How does a small protein grip a surface made largely of short, greasy side chains, with charged groups around its edges? That is the problem posed by our target, a DUF2922 domain-containing protein from Ruoffia. At this site a helix and neighbouring strands present alanine, valine and leucine, whose side chains offer no hydrogen bonds to steer a partner into place.

Here is the target, which may be one domain of the full protein: MFYLQTKTRRGTMNKEFLSASLKLTAINPVTEKKTTVTLNDLTQDAPVEDVEAVRNALQSVIEEPIATVEAVHTFAFA

And here is our starting minibinder, 80 residues long: NLSKKEVINKMKRMREALLNQPKIPASALKALAEYLGKQSPKAKPIFEEVLKKMGSSDPLTKEEVKKAFDEMEKKIEKLN

Structure prediction before any mutation:
């Protein structure tokens, strides 16, 4: 029989990755209207070349220039 | 919202753009489908169905991309 000596979960929280998303924003340079595309459920370690491929593919069908590409990571402390 | 014809024309541009990339991450196809799905609620379920059938392939081959777009286009042509 093994005894568990520590109950440290509340005292020693762990940072746990939950999700990543990519947010791409195109801006009309004249009107300043924004078009936003959000891609959910990315892996934490998506390589930059994959992000560039996404941006380039979207730019081919979005008339306005894509001005920003942002990654959003969500973590839980438990 | 986009008409059926406008959706199909944008899909042809999307297909061309993906096939001209040296590597086609599955996320690029998902992003394009998300973009068009917001502009055409009728087409959105078709995009989701076809992407689900592709499973977890990553990166995508050119053959997989061609097959996915052929299926999407055929189903969208059947919309009223």
């Amino acid at each position: 029989m093994f005894y568990l000596q520590t109950k440290t979960r509340r005292g020693t929280m762990n940072k746990e990755f939950l999700s990543a998303s990519l947010k791409l924003t195109a801006i009309n340079p004249v009107t300043e209207k924004k078009t936003t595309v959000t891609l959910n459920d990315l892996t934490q370690d998506a390589p930059v070349e994959d992000v560039e491929a996404v941006r380039n593919a979207l730019q081919s069908v979005i008339e306005e220039p894509i001005a920003t590409v942002e990654a959003v990571h969500t973590f839980a402390f438990a | 919202n986009l008409s059926k014809k406008e959706v199909i024309n944008k899909m042809k541009r999307m297909r061309e753009a993906l096939l001209n990339q040296p590597k086609i991450p599955a996320s690029a196809l998902k992003a394009l489908a998300e973009y068009l799905g917001k502009q055409s609620p009728k087409a959105k379920p078709i995009f989701e169905e076809v992407l689900k059938k592709m499973g977890s392939s990553d990166p995508l081959t050119k053959e997989e991309v061609k097959k996915a777009f052929d299926e999407m286009e055929k189903k969208i042509e059947k919309l009223n």

Every structure and every effect on binding here is computed, not measured.

At the start, the binder's second helix lays A28, A31, L32 and Y35 across the target's hydrophobic face. In its first helix, R13 and M14 meet target V61, and in the connecting loop, K23 pairs with target D50. Each round makes one or two swaps in the best binder so far, which we call the parent sequence.

## Round 1: K23R

K23R has no real effect on predicted binding. Arginine in this loop position forms the same salt bridge with target D50 as lysine, so either positive group seems to serve. Binder K30 loses contact with target L39 at no apparent cost, and we keep the parent sequence.

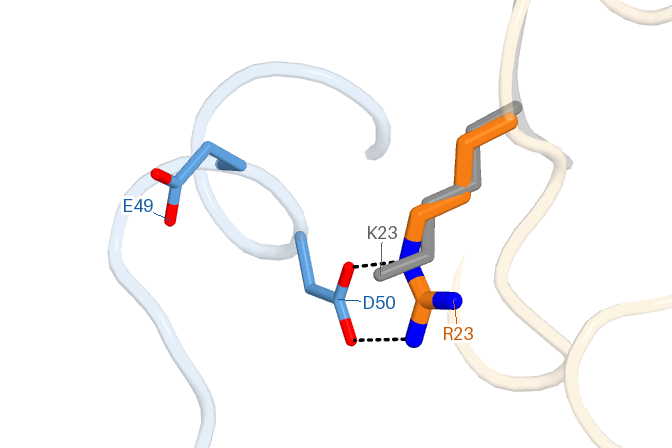
K23R beside target E49 and D50, with the old side chain in gray, the new one in orange and target residues in blue. Only one of the repeated predictions is pictured each time, with dashes for its possible hydrogen bonds; the text goes by what most predictions agree on, which may be fewer bonds.

## Round 2: Y35R

Given Y35R, we would expect greatly diminished binding. The tyrosine on the second helix rests against target V37, L58, V61 and I62, whereas with arginine the binder has no reliably predicted placement. A charged group is probably costly to bury among those hydrocarbons. Tyrosine stays.

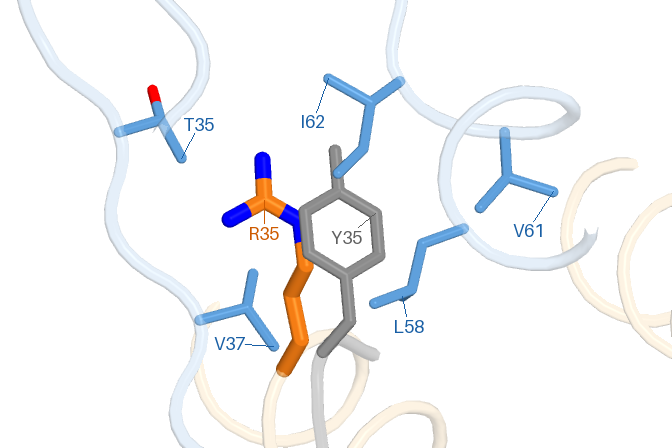
Y35R with target T35, V37, L58, V61 and I62.

## Round 3: S27L

Swapped into the parent sequence, S27L boosts predicted binding. Serine on the second helix only grazes target L39, L42 and V54, while leucine settles against L39 and V54, plausibly covering nonpolar surface that serine leaves open.

Binder A31 and E34 also pick up target L39, and binder L18 meets target A57, although binder R13 loses a backbone hydrogen bond and K30 leaves target L39. We carry S27L forward.

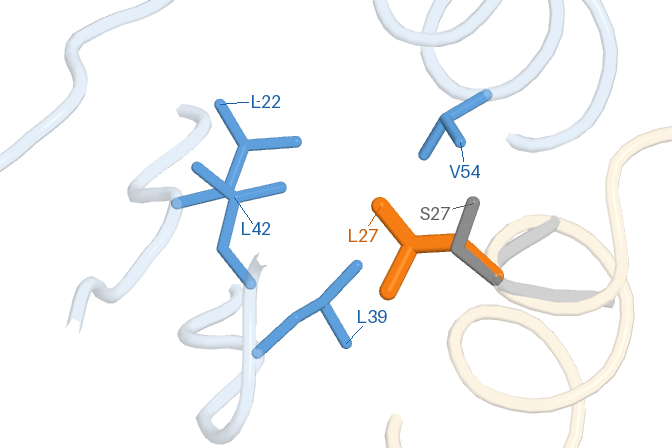
S27L with target L22, L39, L42 and V54.

## Round 4: R13S/E34D

What R13S/E34D produces is weaker predicted binding. On the first helix, position 13 hardly reaches target S60 and V61 with either side chain. On the second, aspartate is one methylene shorter than glutamate and largely gives up the contact with target L39.

Binder D58 also comes close to target D50, putting two negative charges together. Lost packing and repulsion could both contribute, but we cannot separate the swaps, and neither is kept.

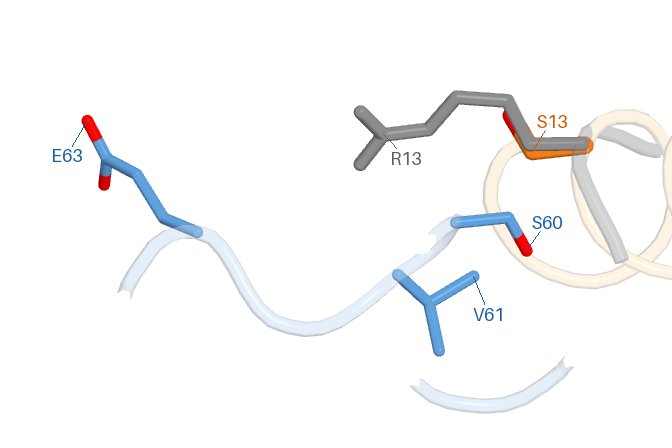
R13S near target S60, V61 and E63.

## Round 5: Y35F

Now we look at Y35F, and the predicted call is essentially no change. Phenylalanine retains the contacts with target V37, L58, V61 and I62. This suggests that the ring does the work and the hydroxyl is dispensable. The parent sequence stands.

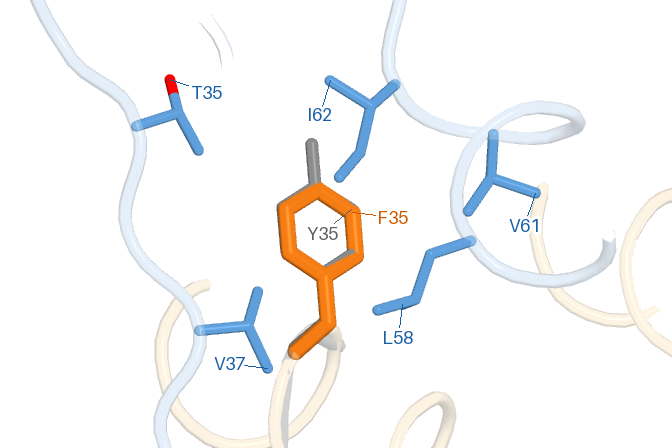
Y35F beside target T35, V37, L58, V61 and I62.

## Round 6: P25Y/Y35L

P25Y/Y35L weakens modelled binding. The loop proline sits against target D50 and A53, but tyrosine finds no lasting partner. Binder I24 takes over those contacts, and binder Q21 lets go of target A53.

Meanwhile, leucine at 35 still reaches target V37 and I62 but misses L58 and V61. The rearranged loop, the missing ring or both could be responsible, and we drop the pair.

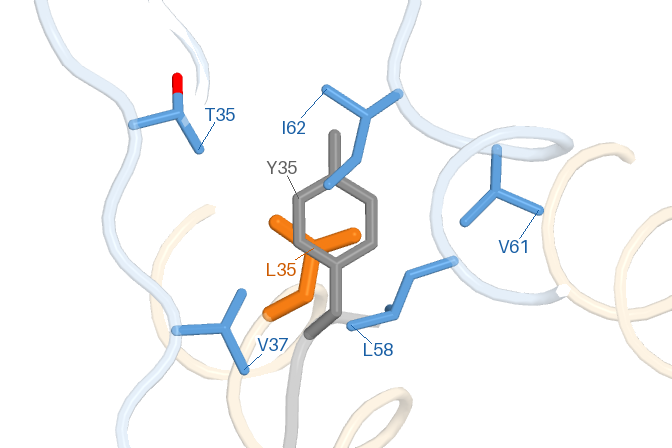
Y35L with target T35, V37, L58, V61 and I62.

## Round 7: E34K

With E34K, expected binding is about the same. Glutamate on the second helix leans on target L39, while lysine instead donates a hydrogen bond to the backbone of target T38. One contact may compensate for the other, and the sign of the charge appears unimportant. We stay with glutamate.

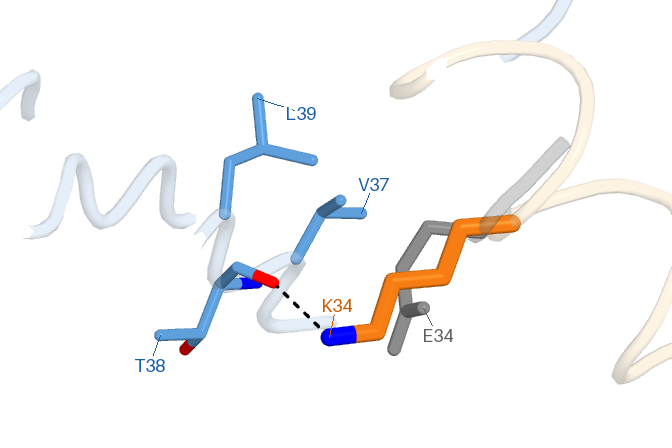
E34K alongside target V37, T38 and L39.

## Round 8: Q21M/K38M

Introduced into the parent sequence, Q21M/K38M strengthens computed binding. In the loop, methionine gives up glutamine's hydrogen bond to the backbone of target A53 but lies against both A53 and A57. On the second helix, a lysine without a stable partner becomes a methionine touching target V37.

Binder R13 also regains its hydrogen bond to the backbone of target S60, and binder L27 reaches target L42. Added nonpolar contact is a reasonable explanation, though neither swap can claim the credit alone. Both go forward.

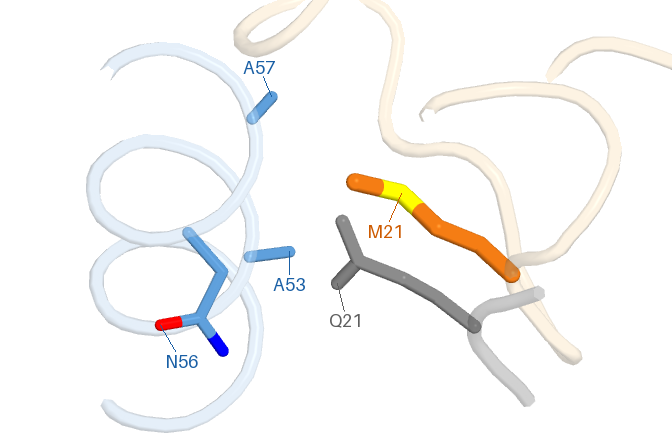
Q21M with target A53, N56 and A57.

## Round 9: A31R

What A31R yields is much weaker predicted binding. Alanine on the second helix tucks its methyl group against target L39 and L58. Arginine loses L58, lies along target L39, D41 and V54, and hydrogen bonds to the backbone of target N40 and D41.

Those additions come at a price, since binder L27, K30 and E34 each lose a contact. The likely reading is that a long, charged side chain disturbs the seating of the helix. We keep alanine.

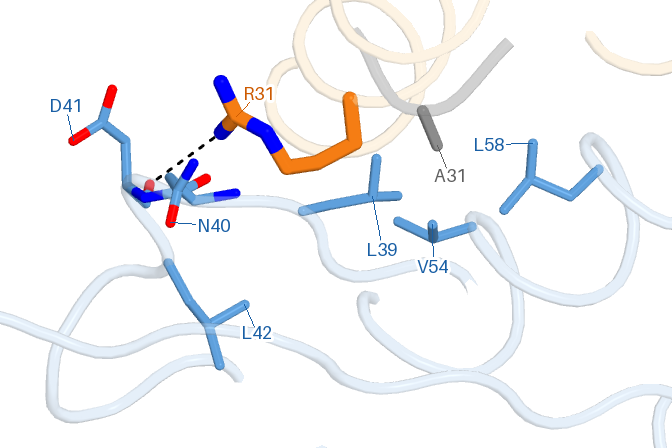
A31R among target L39, N40, D41, L42, V54 and L58.

## Round 10: K10F

We turn to K10F, where the prediction is little change in binding. Lysine on the first helix hydrogen bonds to the backbone of target V61, which phenylalanine only brushes. The contacts do not explain why losing that bond costs so little. Lysine remains.

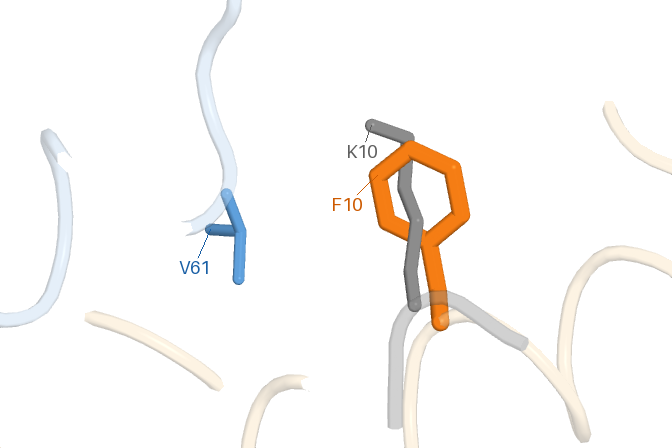
K10F next to target V61.

## Round 11: A28V

A28V leaves predicted binding about where it is. Alanine on the second helix touches target V54, and valine adds target A53. However, binder M21 loses target A53 and A57, so the gain and loss may cancel. The swap is not adopted.

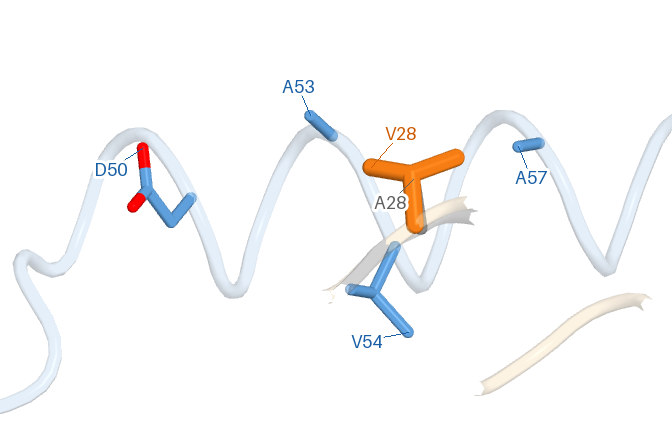
A28V with target D50, A53, V54 and A57.

## Round 12: A28G/A31S

Given A28G/A31S, we would expect sharply diminished binding. Glycine at 28 nearly loses target V54, and serine at 31 contacts V54 in place of target L39 and L58. Glycine also tends to destabilize helices, and a hydroxyl is poorly suited to nonpolar surroundings. Either swap could drive the loss, and both alanines stay.

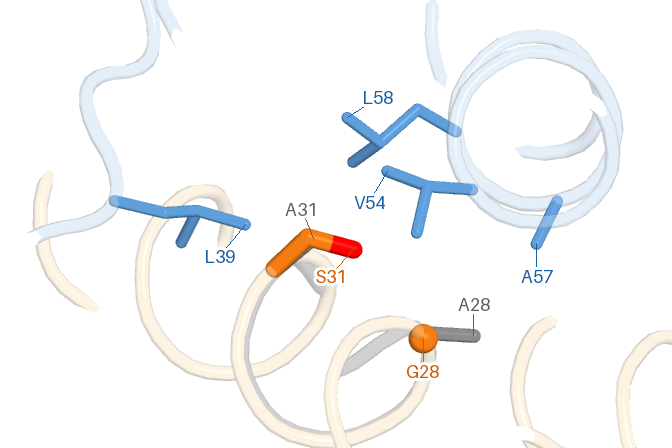
A28G/A31S with target L39, V54, A57 and L58.

## Round 13: L32I

Placed in the parent sequence, L32I impairs modelled binding. Leucine on the second helix presses against target A57 and L58, while isoleucine scarcely reaches them. The two are isomers, so shape is the probable cause: isoleucine branches closer to the backbone and puts less bulk at its tip. Leucine is retained.

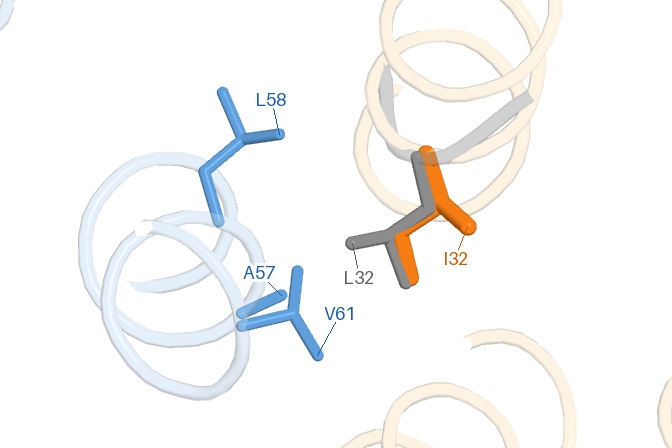
L32I facing target A57, L58 and V61.

## Round 14: K23N/A28L

What comes of K23N/A28L is far weaker computed binding. In this parent sequence, the loop lysine only skims target E49, and asparagine has no consistent contact. Leucine at 28 keeps target V54 and adds A57, but binder R13 loses target S60 and V61, and binder M21 loses target A53.

Leucine may be too bulky where valine is tolerated, although removing the loop's positive charge could also matter. Neither swap is kept.

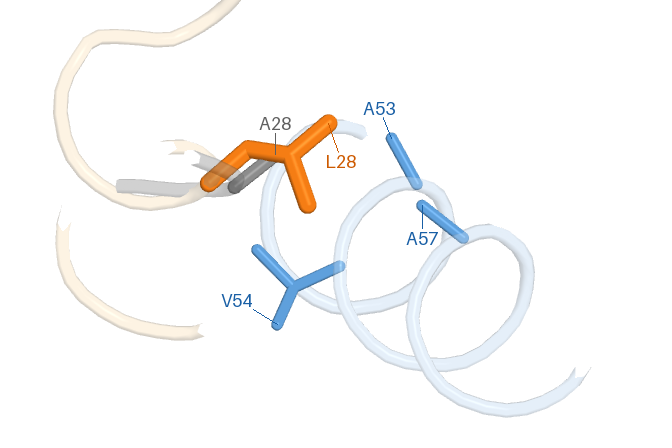
A28L with target A53, V54 and A57.

## Round 15: M14A

We look at M14A, and the predicted call is enhanced binding. Methionine on the first helix rests on target V61, whereas alanine makes only glancing contact with target S60 and V61.

The gain seems to come from the neighbours. Binder K10 now lies against target V61, and both K10 and R13 form salt bridges with target E63. Removing bulk may let them settle there, outweighing the contacts lost between binder R13 and target V61 and between binder M38 and target V37. M14A joins the parent sequence.

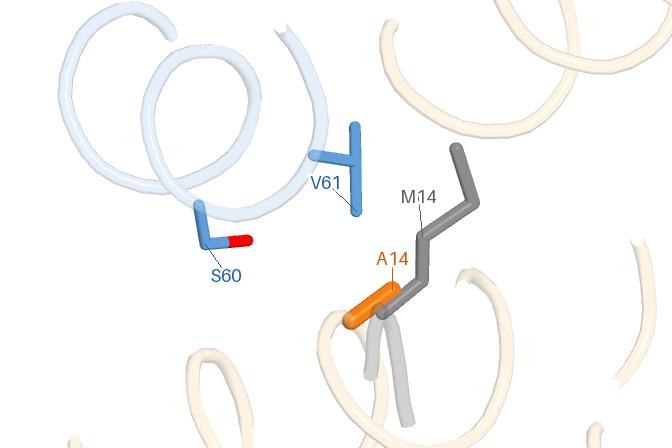
M14A beside target S60 and V61.

## Round 16: K23R

K23R, in this new background, has no appreciable effect on predicted binding. Both side chains again form a salt bridge from the loop to target D50. Binder L32 loses contact with target L58 without an evident penalty, and we keep lysine.

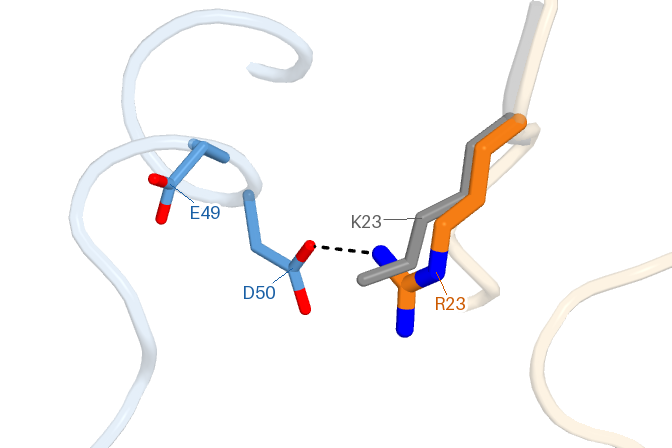
K23R with target E49 and D50.

## The resulting design

The best design carries M14A/Q21M/S27L/K38M. Its predicted binding is far better than the starting design's, and its interface is modelled with confidence.

Here is its sequence: NLSKKEVINKMKRAREALLNMPKIPALALKALAEYLGMQSPKAKPIFEEVLKKMGSSDPLTKEEVKKAFDEMEKKIEKLN

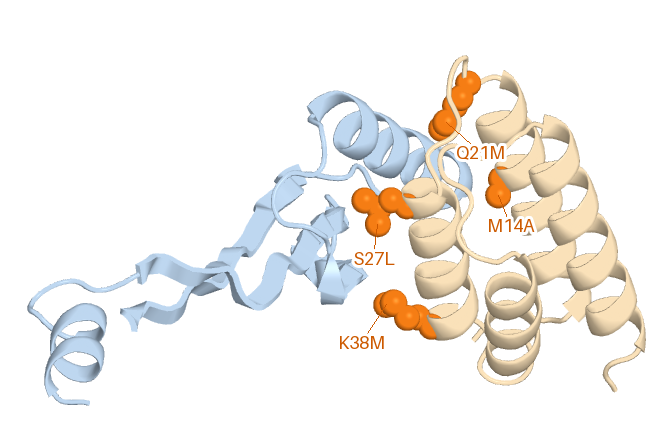
The whole final complex, with the target in pale blue, the binder in pale orange and side chains that differ from the start as orange spheres.

So what does this target want? The predictions favor a binder helix with a closely fitted nonpolar face. That means leucine at 27 against target L39 and V54, leucine at 32 against target A57, L58 and V61, and tyrosine or phenylalanine at 35, spanning the target's strand and helix. Between them they favor small side chains, with alanine at 31 and alanine or valine at 28.

Around that core, they favor alanine at 14, with binder K10 and R13 reaching target E63, and accept lysine or arginine at 23 opposite target D50. Methionines at 21 and 38 are favored as a pair, though only M21 keeps a steady target contact in the final model.

They argue against arginine at 31 or 35 and isoleucine at 32. They also disfavor R13S/E34D, P25Y/Y35L, A28G/A31S and K23N/A28L, each judged only as a pair. Above all, the predictions favor side chains that fit their own space while leaving their neighbours well seated.